The target is the divalent-cation tolerance protein CutA, from Bacteria; the chain shown may be one domain of it.

Target sequence: MPYVIILVTTSSKEEAEKIGETIVKEKLAASANIIPSIRSFFFWKTKFYDINEALVIFNTRAELWERVKTRITALHSYELPEIIALPIIAGSDKFFNWIEENTLSPSSVSFIPRDKKETGEDRG

Starting binder, a minibinder of 81 residues: MERESEEERRQRERREAAREALREFIRENPELVRELAEAGRDRAFYRILAHYLRERGGERLEIDKAFMREARRMIREAAAR

Predicted starting complex, target first:
């Protein structure tokens, strides 16, 4: 199952912490890493802007993307927030299992694990 | 039975502080207010406004989605004068 990092730019450290805490507590992501101060450079209406923002980085399962996007959009102060998902092309099995264990899934709601492995397909 | 929690009171106070910062910003920055009024819901509107408000009122302002909608209305009204 593919996994993603989700990047969210927020207006402040406090907003990043609120969004990060909420998403992880709701099990929509396994973790949130907060970068409390970033400098953002951009042009708008021909003027250059140099502002302070914050960034939160989530690790989660790709299938949760739409739910995470919807929830973050509802929480975010910007009407159209910057929310980007990037694929995790590789990681340790232990890290990915940890993401599975700490996020919502149909198996955590519907069925008793049989075994592990819902991926026990080729490893046996 | 609807007793307001400590956190709810602090959030309300932070939101009022954000409104005060907005009123000051509008009075002090007429040219930028006109530019922001023309931005509509452009992502830059929110990023630029939040930055300037926090420069005046610090990191403790409560700036949420509802506040930003109110701010957008107030900025548009101010620019129409």
């Amino acid at each position: 199952m593919p996994y993603v990092i989700i990047l969210v730019t927020t207006s402040s450290k406090e907003e990043a912490e609120k969004i990060g805490e909420t998403i992880v507590k709701e099990k929509l992501a396994a973790s949130a890493n907060i970068i409390p101060s970033i400098r953002s450079f951009f042009f708008w209406k021909t003027k250059f802007y140099d502002i302070n923002e914050a960034l939160v980085i989530f690790n989660t399962r790709a299938e949760l993307w739409e739910r995470v996007k919807t929830r973050i959009t509802a929480l975010h102060s910007y009407e159209l927030p910057e929310i980007i998902a990037l694929p995790i092309i590789a990681g340790s099995d232990k890290f990915f299992n940890w993401i599975e264990e700490n996020t919502l899934s149909p198996s955590s709601v519907s069925f008793i694990p049989r075994d592990k492995k819902e991926t026990g397909e080729d490893r046996g | 039975m609807e007793r307001e929690s400590e956190e709810e009171r602090r959030q309300r106070e932070r939101r009022e502080a954000a409104r005060e910062a907005l009123r000051e910003f509008i009075r002090e920055n007429p040219e930028l207010v006109r530019e922001l009024a023309e931005a509509g819901r452009d992502r830059a509107f929110y990023r630029i406004l939040a930055h300037y408000l926090r420069e005046r009122g610090g990191e403790r302002l409560e700036i949420d989605k509802a506040f930003m909608r109110e701010a957008r209305r107030m900025i548009r009204e101010a620019a129409a004068r």

Every structure, contact and change in binding described here is computed by a structural model, not measured: likely, but unverified.

## Variant 1: A39L and K65N

Entry: A39L with K65N, binder against CutA, predicted to be a large regression from the running best, which is still the starting design. In that design, A39, in a loop of the binder, packs against the target's W44. K65, on binder helix 4, uses its side chain to hydrogen-bond the backbone of the target's T73, H76 and Y78, and rests on A74. In the variant, the model no longer places either residue with confidence. The loss may reflect a bulkier side chain at 39, a shorter and uncharged one at 65, or both; the pair cannot say which. The starting design stays the running best.

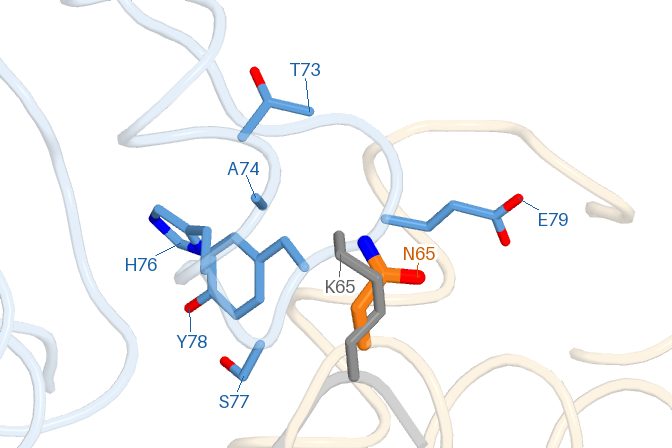
K65N in close-up, with the old side chain in gray, the new one in orange and target residues T73, A74, H76, S77, Y78 and E79 in blue. Throughout, dashed lines are the polar contacts of just the one model drawn; some don't hold up in repeat predictions, and the text doesn't count them.

## Variant 2: I48F

Following I48F, this binder is predicted to bind CutA much less tightly. I48 sits on binder helix 3 and packs against three aromatic residues on the target's strands: F42, W44 and Y49. F48 keeps only the contact with Y49. A likely reason is size: the larger phenylalanine does not seem to fit where isoleucine touched all three. The mutation is dropped.

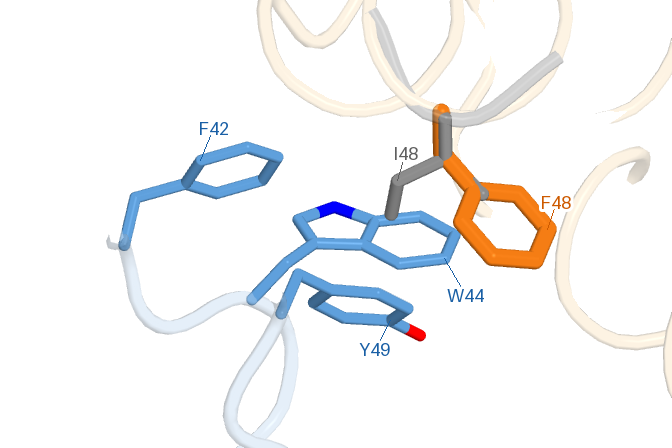
I48F beside target residues F42, W44 and Y49.

## Variant 3: R47Q

The R47Q variant is predicted to keep about the same affinity as the running best. R47, on binder helix 3, packs on the target's F42, E53 and Y78 and forms salt bridges with E53 and E82. Q47 has no charge, so both salt bridges go, but it hydrogen-bonds E53, keeps the packing and adds contact with I51. Nearby, the binder's R43 picks up a salt bridge with E82. These replacements plausibly offset the lost charge. With no clear gain, R47 is retained.

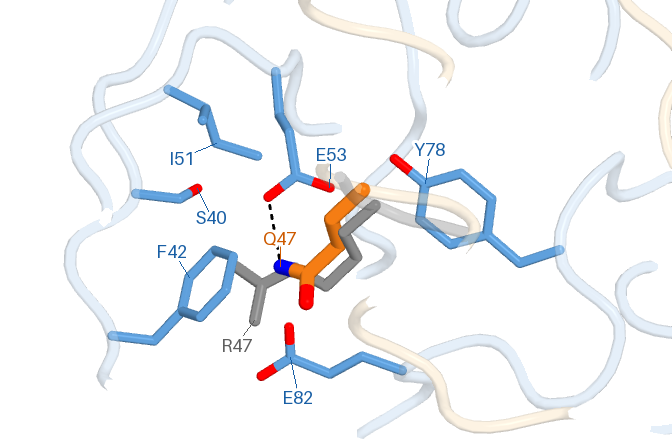
R47Q near target residues S40, F42, I51, E53, Y78 and E82.

## Variant 4: M68F

For the M68F variant, the interface with CutA is predicted to bind better. M68 lies on binder helix 4 and packs on the target's S77. F68 keeps that contact and adds Y78, so an aromatic ring now meets an aromatic neighbor, which probably helps. The gain comes despite losses elsewhere: E38 and E62 give up salt bridges with the target's K45 and K18, and K65 trades packing on A74 for packing on E79. M68F is carried forward, and this design becomes the running best.

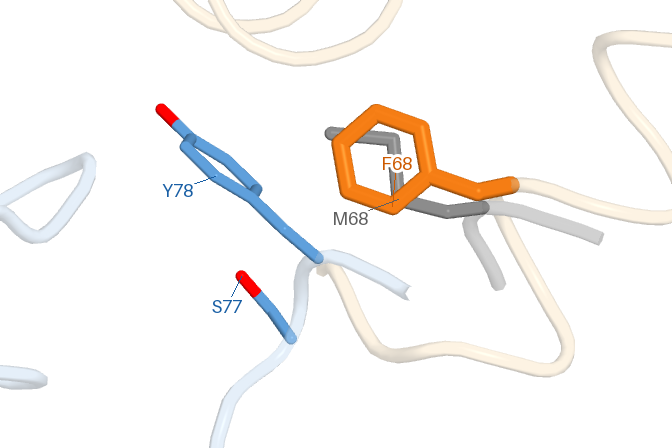
M68F against target residues S77 and Y78.

## Variant 5: E59D and D64E

The binder bearing E59D and D64E is predicted to stick to CutA far worse than the running best. Both positions are in a binder loop, and both mutations keep the negative charge while changing side-chain length. D59 remains close to the target's E14, a like charge, as E59 was; E64, like D64, only grazes S77. Elsewhere, R54 loses its hydrogen bond to S11, and K65 stops packing on E79 while gaining a hydrogen bond to the backbone of Y78. These shifts seem too modest to explain so large a drop, and the pair does not show which mutation matters. Neither is kept.

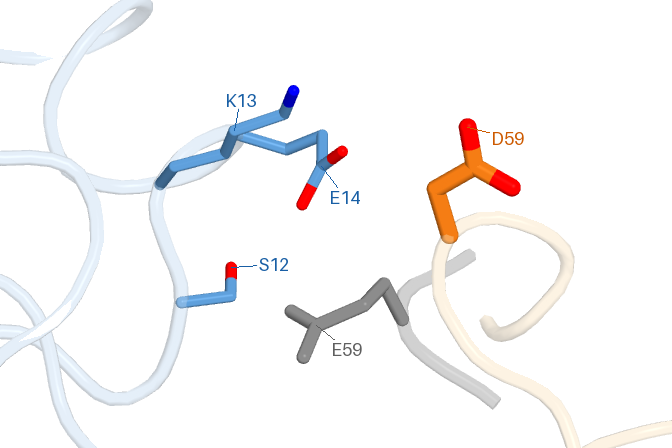
E59D near target residues S12, K13 and E14.

## Variant 6: E31Q

Under E31Q, binding to CutA is predicted to be essentially unaffected. E31, on binder helix 2, has only marginal contact with the target's K47, and the uncharged Q31 has no steady contact at all. With so little interaction to lose, a neutral result is unsurprising. E31 stays.

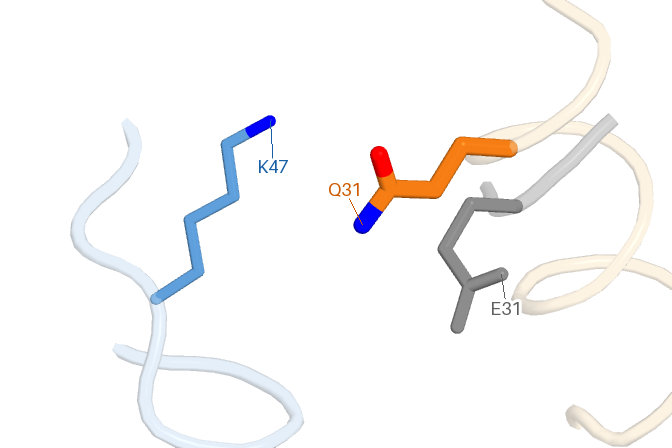
E31Q and the nearby target residue K47.

## Variant 7: Y46I

Entry: Y46I, binder against CutA, predicted to be a large regression from the running best. Y46, on binder helix 3, packs on the target's Y78 and E79. I46 still touches both, so the list of contacts hides the change in their character: an aromatic, partly polar side chain has become a smaller, purely greasy one. That is the likely cause. The binder's F68 also loses its contact with Y78, and E35 its contact with K45, while D42 gains packing on W44. Y46 is restored.

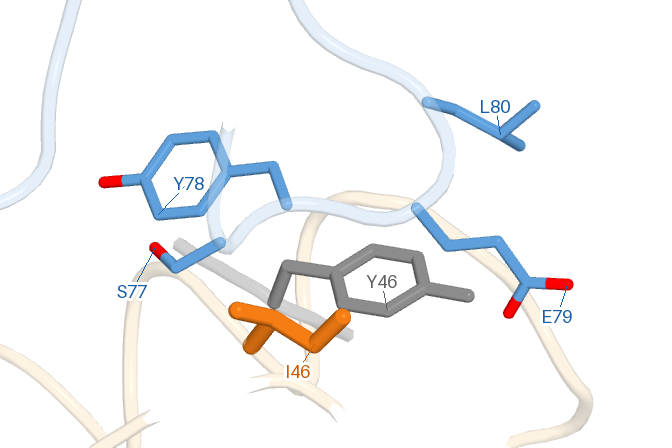
Y46I beside target residues S77, Y78, E79 and L80.

## Variant 8: R47S and D64E

Following R47S and D64E, this binder is predicted to bind CutA much less tightly. In the running best, R47 packs on the target's F42 and Y78 and holds salt bridges with E53 and E82, while D64 scarcely meets S77. The model cannot confidently place either replacement. Serine is too short and lacks the charge to do arginine's work, which may account for much of the loss, though D64E is not separated from it. The running best is unchanged.

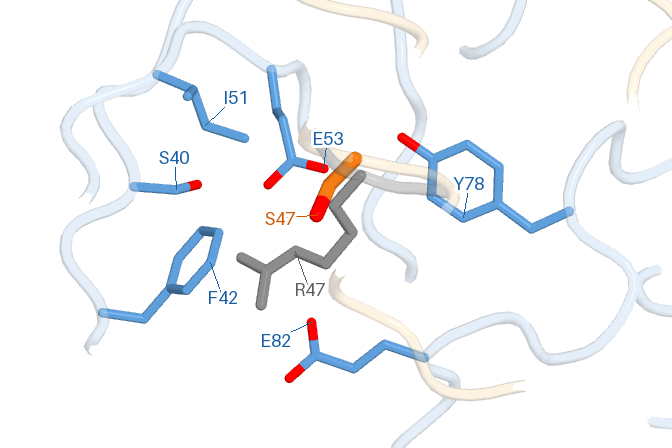
R47S near target residues S40, F42, I51, E53, Y78 and E82.

## Variant 9: R47E and E59Y

The R47E and E59Y variant is predicted to lose a great deal of affinity for CutA. E47 still packs on F42, E53 and Y78, and reaches I51, but its negative charge now sits close to the target's E53, where R47 had formed a salt bridge. Y59 has no steady contact with the target. Charge repulsion at 47 is a plausible contributor, but the two mutations came together, so the blame cannot be divided. Both are dropped.

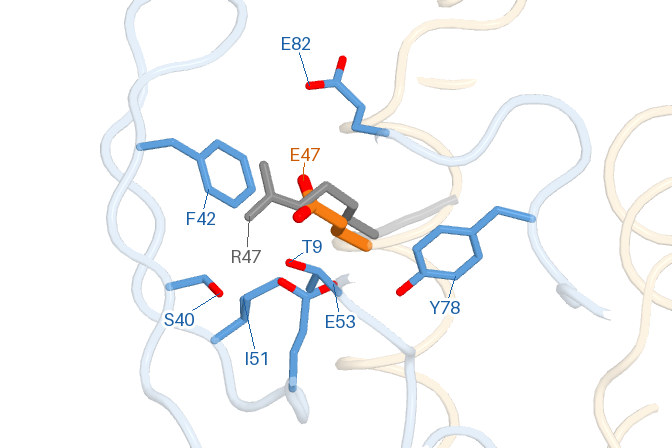
R47E near target residues T9, S40, F42, I51, E53, Y78 and E82.

## Variant 10: R47N

For the R47N variant, the interface with CutA is predicted to bind worse. N47 packs on F42, I51, E53 and Y78, yet both salt bridges, to E53 and E82, are gone. Unlike Q47 in the earlier variant, it shows no hydrogen bond to E53. Asparagine is shorter than glutamine, and that missing polar contact may explain why it fares less well, although the two were tried in different backgrounds. R47 remains.

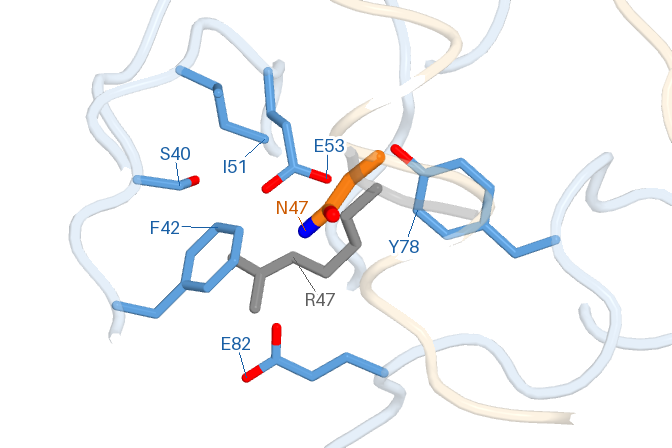
R47N near target residues S40, F42, I51, E53, Y78 and E82.

## Variant 11: R43E and K65V

The binder bearing R43E and K65V is predicted to stick to CutA worse than the running best. R43, on binder helix 3, packs on the target's L80 and E82; E43 keeps those contacts and hydrogen-bonds the backbone of E82, but brings a like charge close to that residue. At 65, valine cannot replace lysine's side-chain hydrogen bonds to the backbone of T73 and H76, and it packs only on S77. Either change could plausibly cost binding, and the pair leaves their shares unknown. Neither is carried forward.

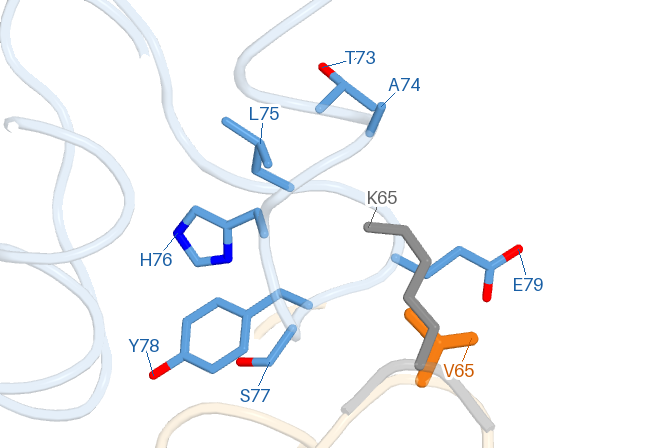
K65V near target residues T73, A74, L75, H76, S77, Y78 and E79.

## Variant 12: E38I and R47Y

Under E38I and R47Y, binding to CutA is predicted to be far worse. E38, on binder helix 2, lies at the edge of the target's K45, and R47 makes its usual salt bridges with E53 and E82. Both replacements are uncharged, and the model places neither with confidence. Losing the positive charge at 47 probably hurts, but E38I may contribute too. The running best stands.

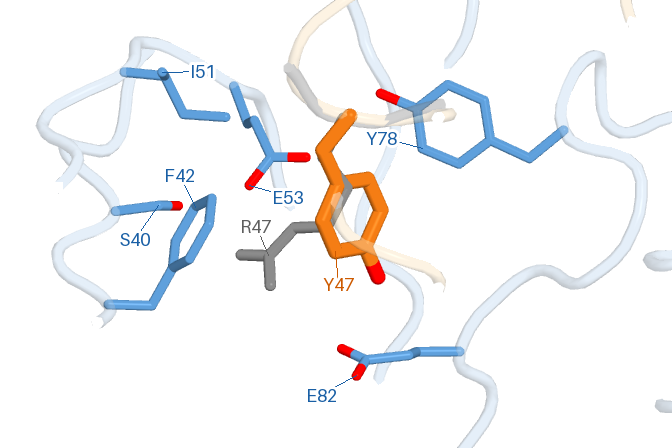
R47Y near target residues S40, F42, I51, E53, Y78 and E82.

## Variant 13: E35D and E55K

Entry: E35D with E55K, binder against CutA, predicted to be an improvement on the running best. E35, on binder helix 2, packs on the target's W44 and K45 and forms a salt bridge with K47; the shorter D35 preserves all of this. Residue 55, on helix 3, has no steady target contact before or after. Around them, L32 gains packing on Y49, E38 a salt bridge with K45, and D42 packing on W44. These additions may underlie the gain, but neither mutation can be credited alone. Both are carried forward in the new running best.

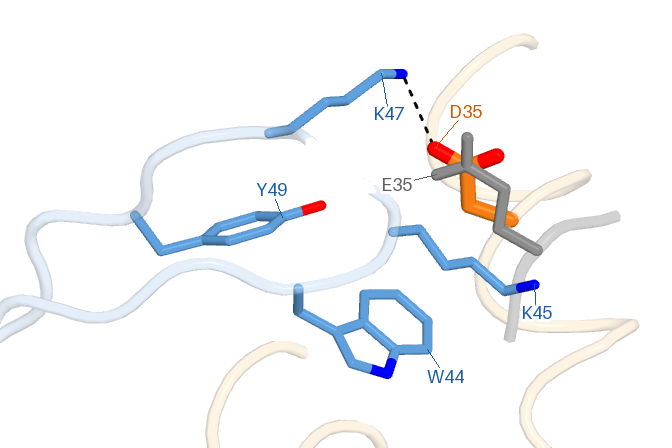
E35D near target residues W44, K45, K47 and Y49.

## Variant 14: R81Q

Following R81Q, this binder is predicted to bind CutA about as tightly as the running best. R81 is at the binder's end and has no steady target contact; nor does Q81. Removing a charge there appears to matter little. R81 is kept.

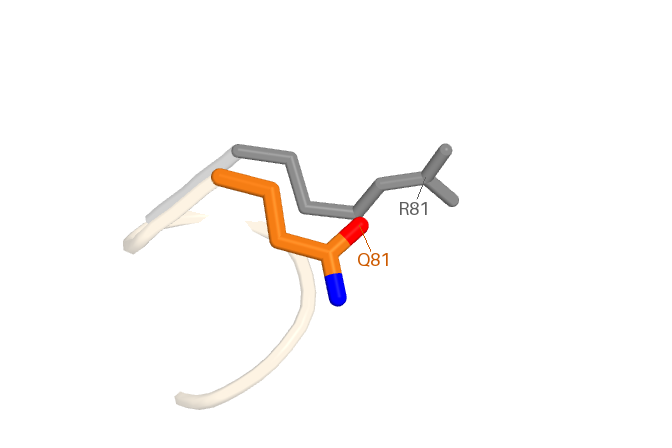
R81Q, with no target residue close enough to be drawn.

## Variant 15: R3G

The R3G variant is predicted to keep roughly the affinity of the running best. R3 lies near the binder's start, away from the target, and neither arginine nor glycine makes steady contact. R3 is kept.

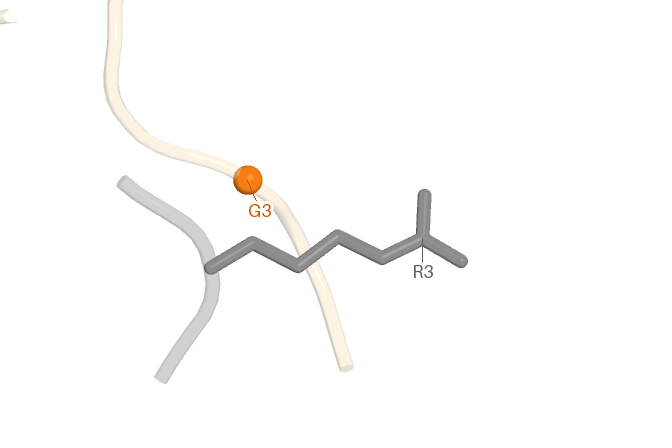
R3G, with no target residue close enough to be drawn.

## Variant 16: R41P

For the R41P variant, the interface with CutA is predicted to bind about equally well. Residue 41, in a binder loop, grazes the target's L80 as either arginine or proline. D42 loses its packing on W44, evidently without a clear penalty. R41 stays.

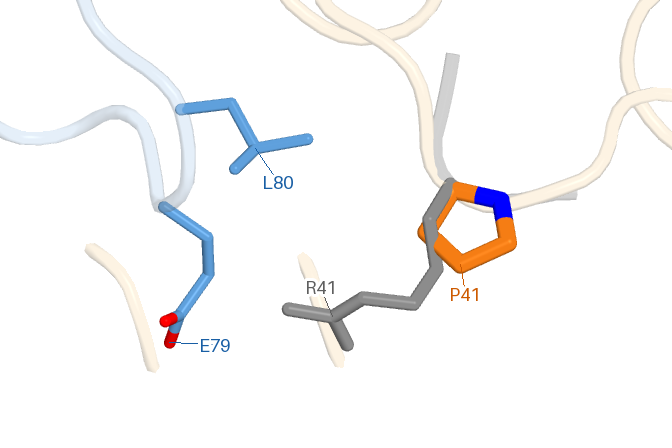
R41P near target residues E79 and L80.

## Variant 17: E59F

The binder bearing E59F is predicted to stick to CutA worse than the running best. In this background, E59 packs on the target's S12 and its side chain hydrogen-bonds the backbone of K13. F59 packs on E14 instead and cannot supply that hydrogen bond, a likely part of the cost. R14 also loses its salt bridge with E14, and K65 its backbone-to-backbone hydrogen bond with S77. E59 is restored.

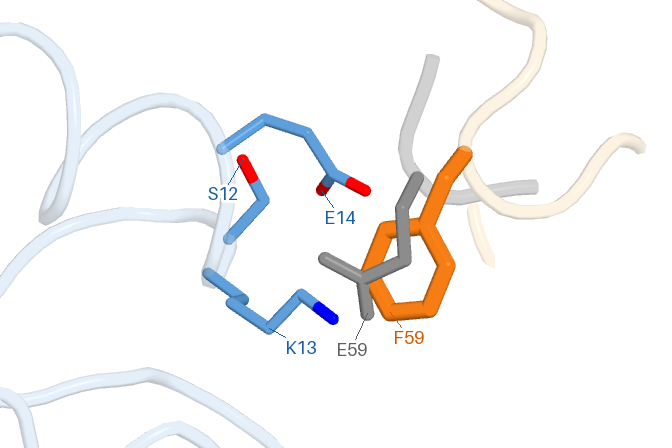
E59F near target residues S12, K13 and E14.

## Variant 18: E20R

Under E20R, binding to CutA is predicted to be about the same. E20, on binder helix 1, has no steady target contact, and neither does R20, despite the reversed charge. K65 gains a hydrogen bond to the backbone of A74, with no clear benefit. E20 is retained.

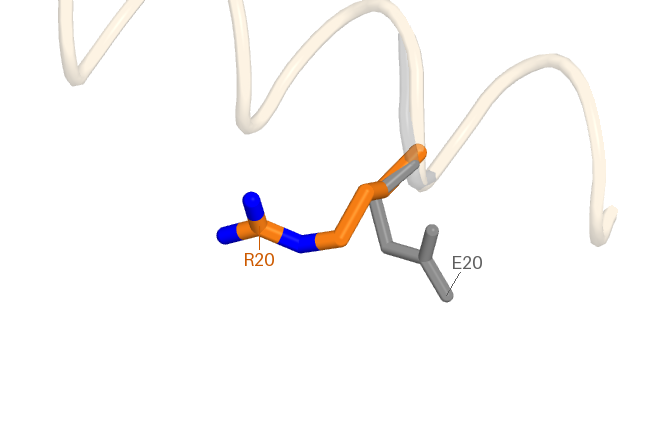
E20R, with no target residue close enough to be drawn.

## The overall best

The overall best carries M68F, E35D and E55K, and is predicted to bind far better than the starting design.

Final binder sequence: MERESEEERRQRERREAAREALREFIRENPELVRDLAEAGRDRAFYRILAHYLRKRGGERLEIDKAFFREARRMIREAAAR

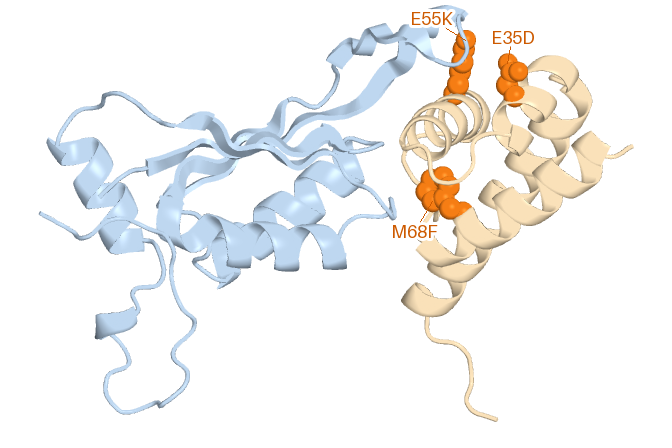
The whole final complex, with the target in pale blue, the binder in pale orange and the side chains that differ from the start as orange spheres.

## What CutA wants from a binder

The predictions favor a binder whose helix 3 faces the target's aromatic strand residues and acidic patch. At 48, they favor isoleucine against F42, W44 and Y49, and disfavor phenylalanine. At 47, they favor a long side chain that can pair with E53: arginine works, glutamine does about as well, and asparagine is worse. Serine, glutamate and tyrosine appear only in pairs that fare much worse, so their own costs are uncertain. At 46, tyrosine is favored over isoleucine beside Y78 and E79.

On helix 4, phenylalanine at 68 suits S77 and Y78. Lysine at 65 meets the backbone of the 73 to 78 stretch, and both pairs that replace it lose, though neither isolates it. At 59, glutamate is favored over phenylalanine near S12 and K13.

On helix 2, an acid at 35 matches K47; aspartate belongs to a winning pair, but its own share is unknown. Positions 3, 20 and 81, away from the target, tolerate the changes tried, as do 31 and 41 at the margin. The main things to avoid are excess bulk at 48, loss of the aromatic ring at 46 and, more tentatively, negative charge facing E53 or E82.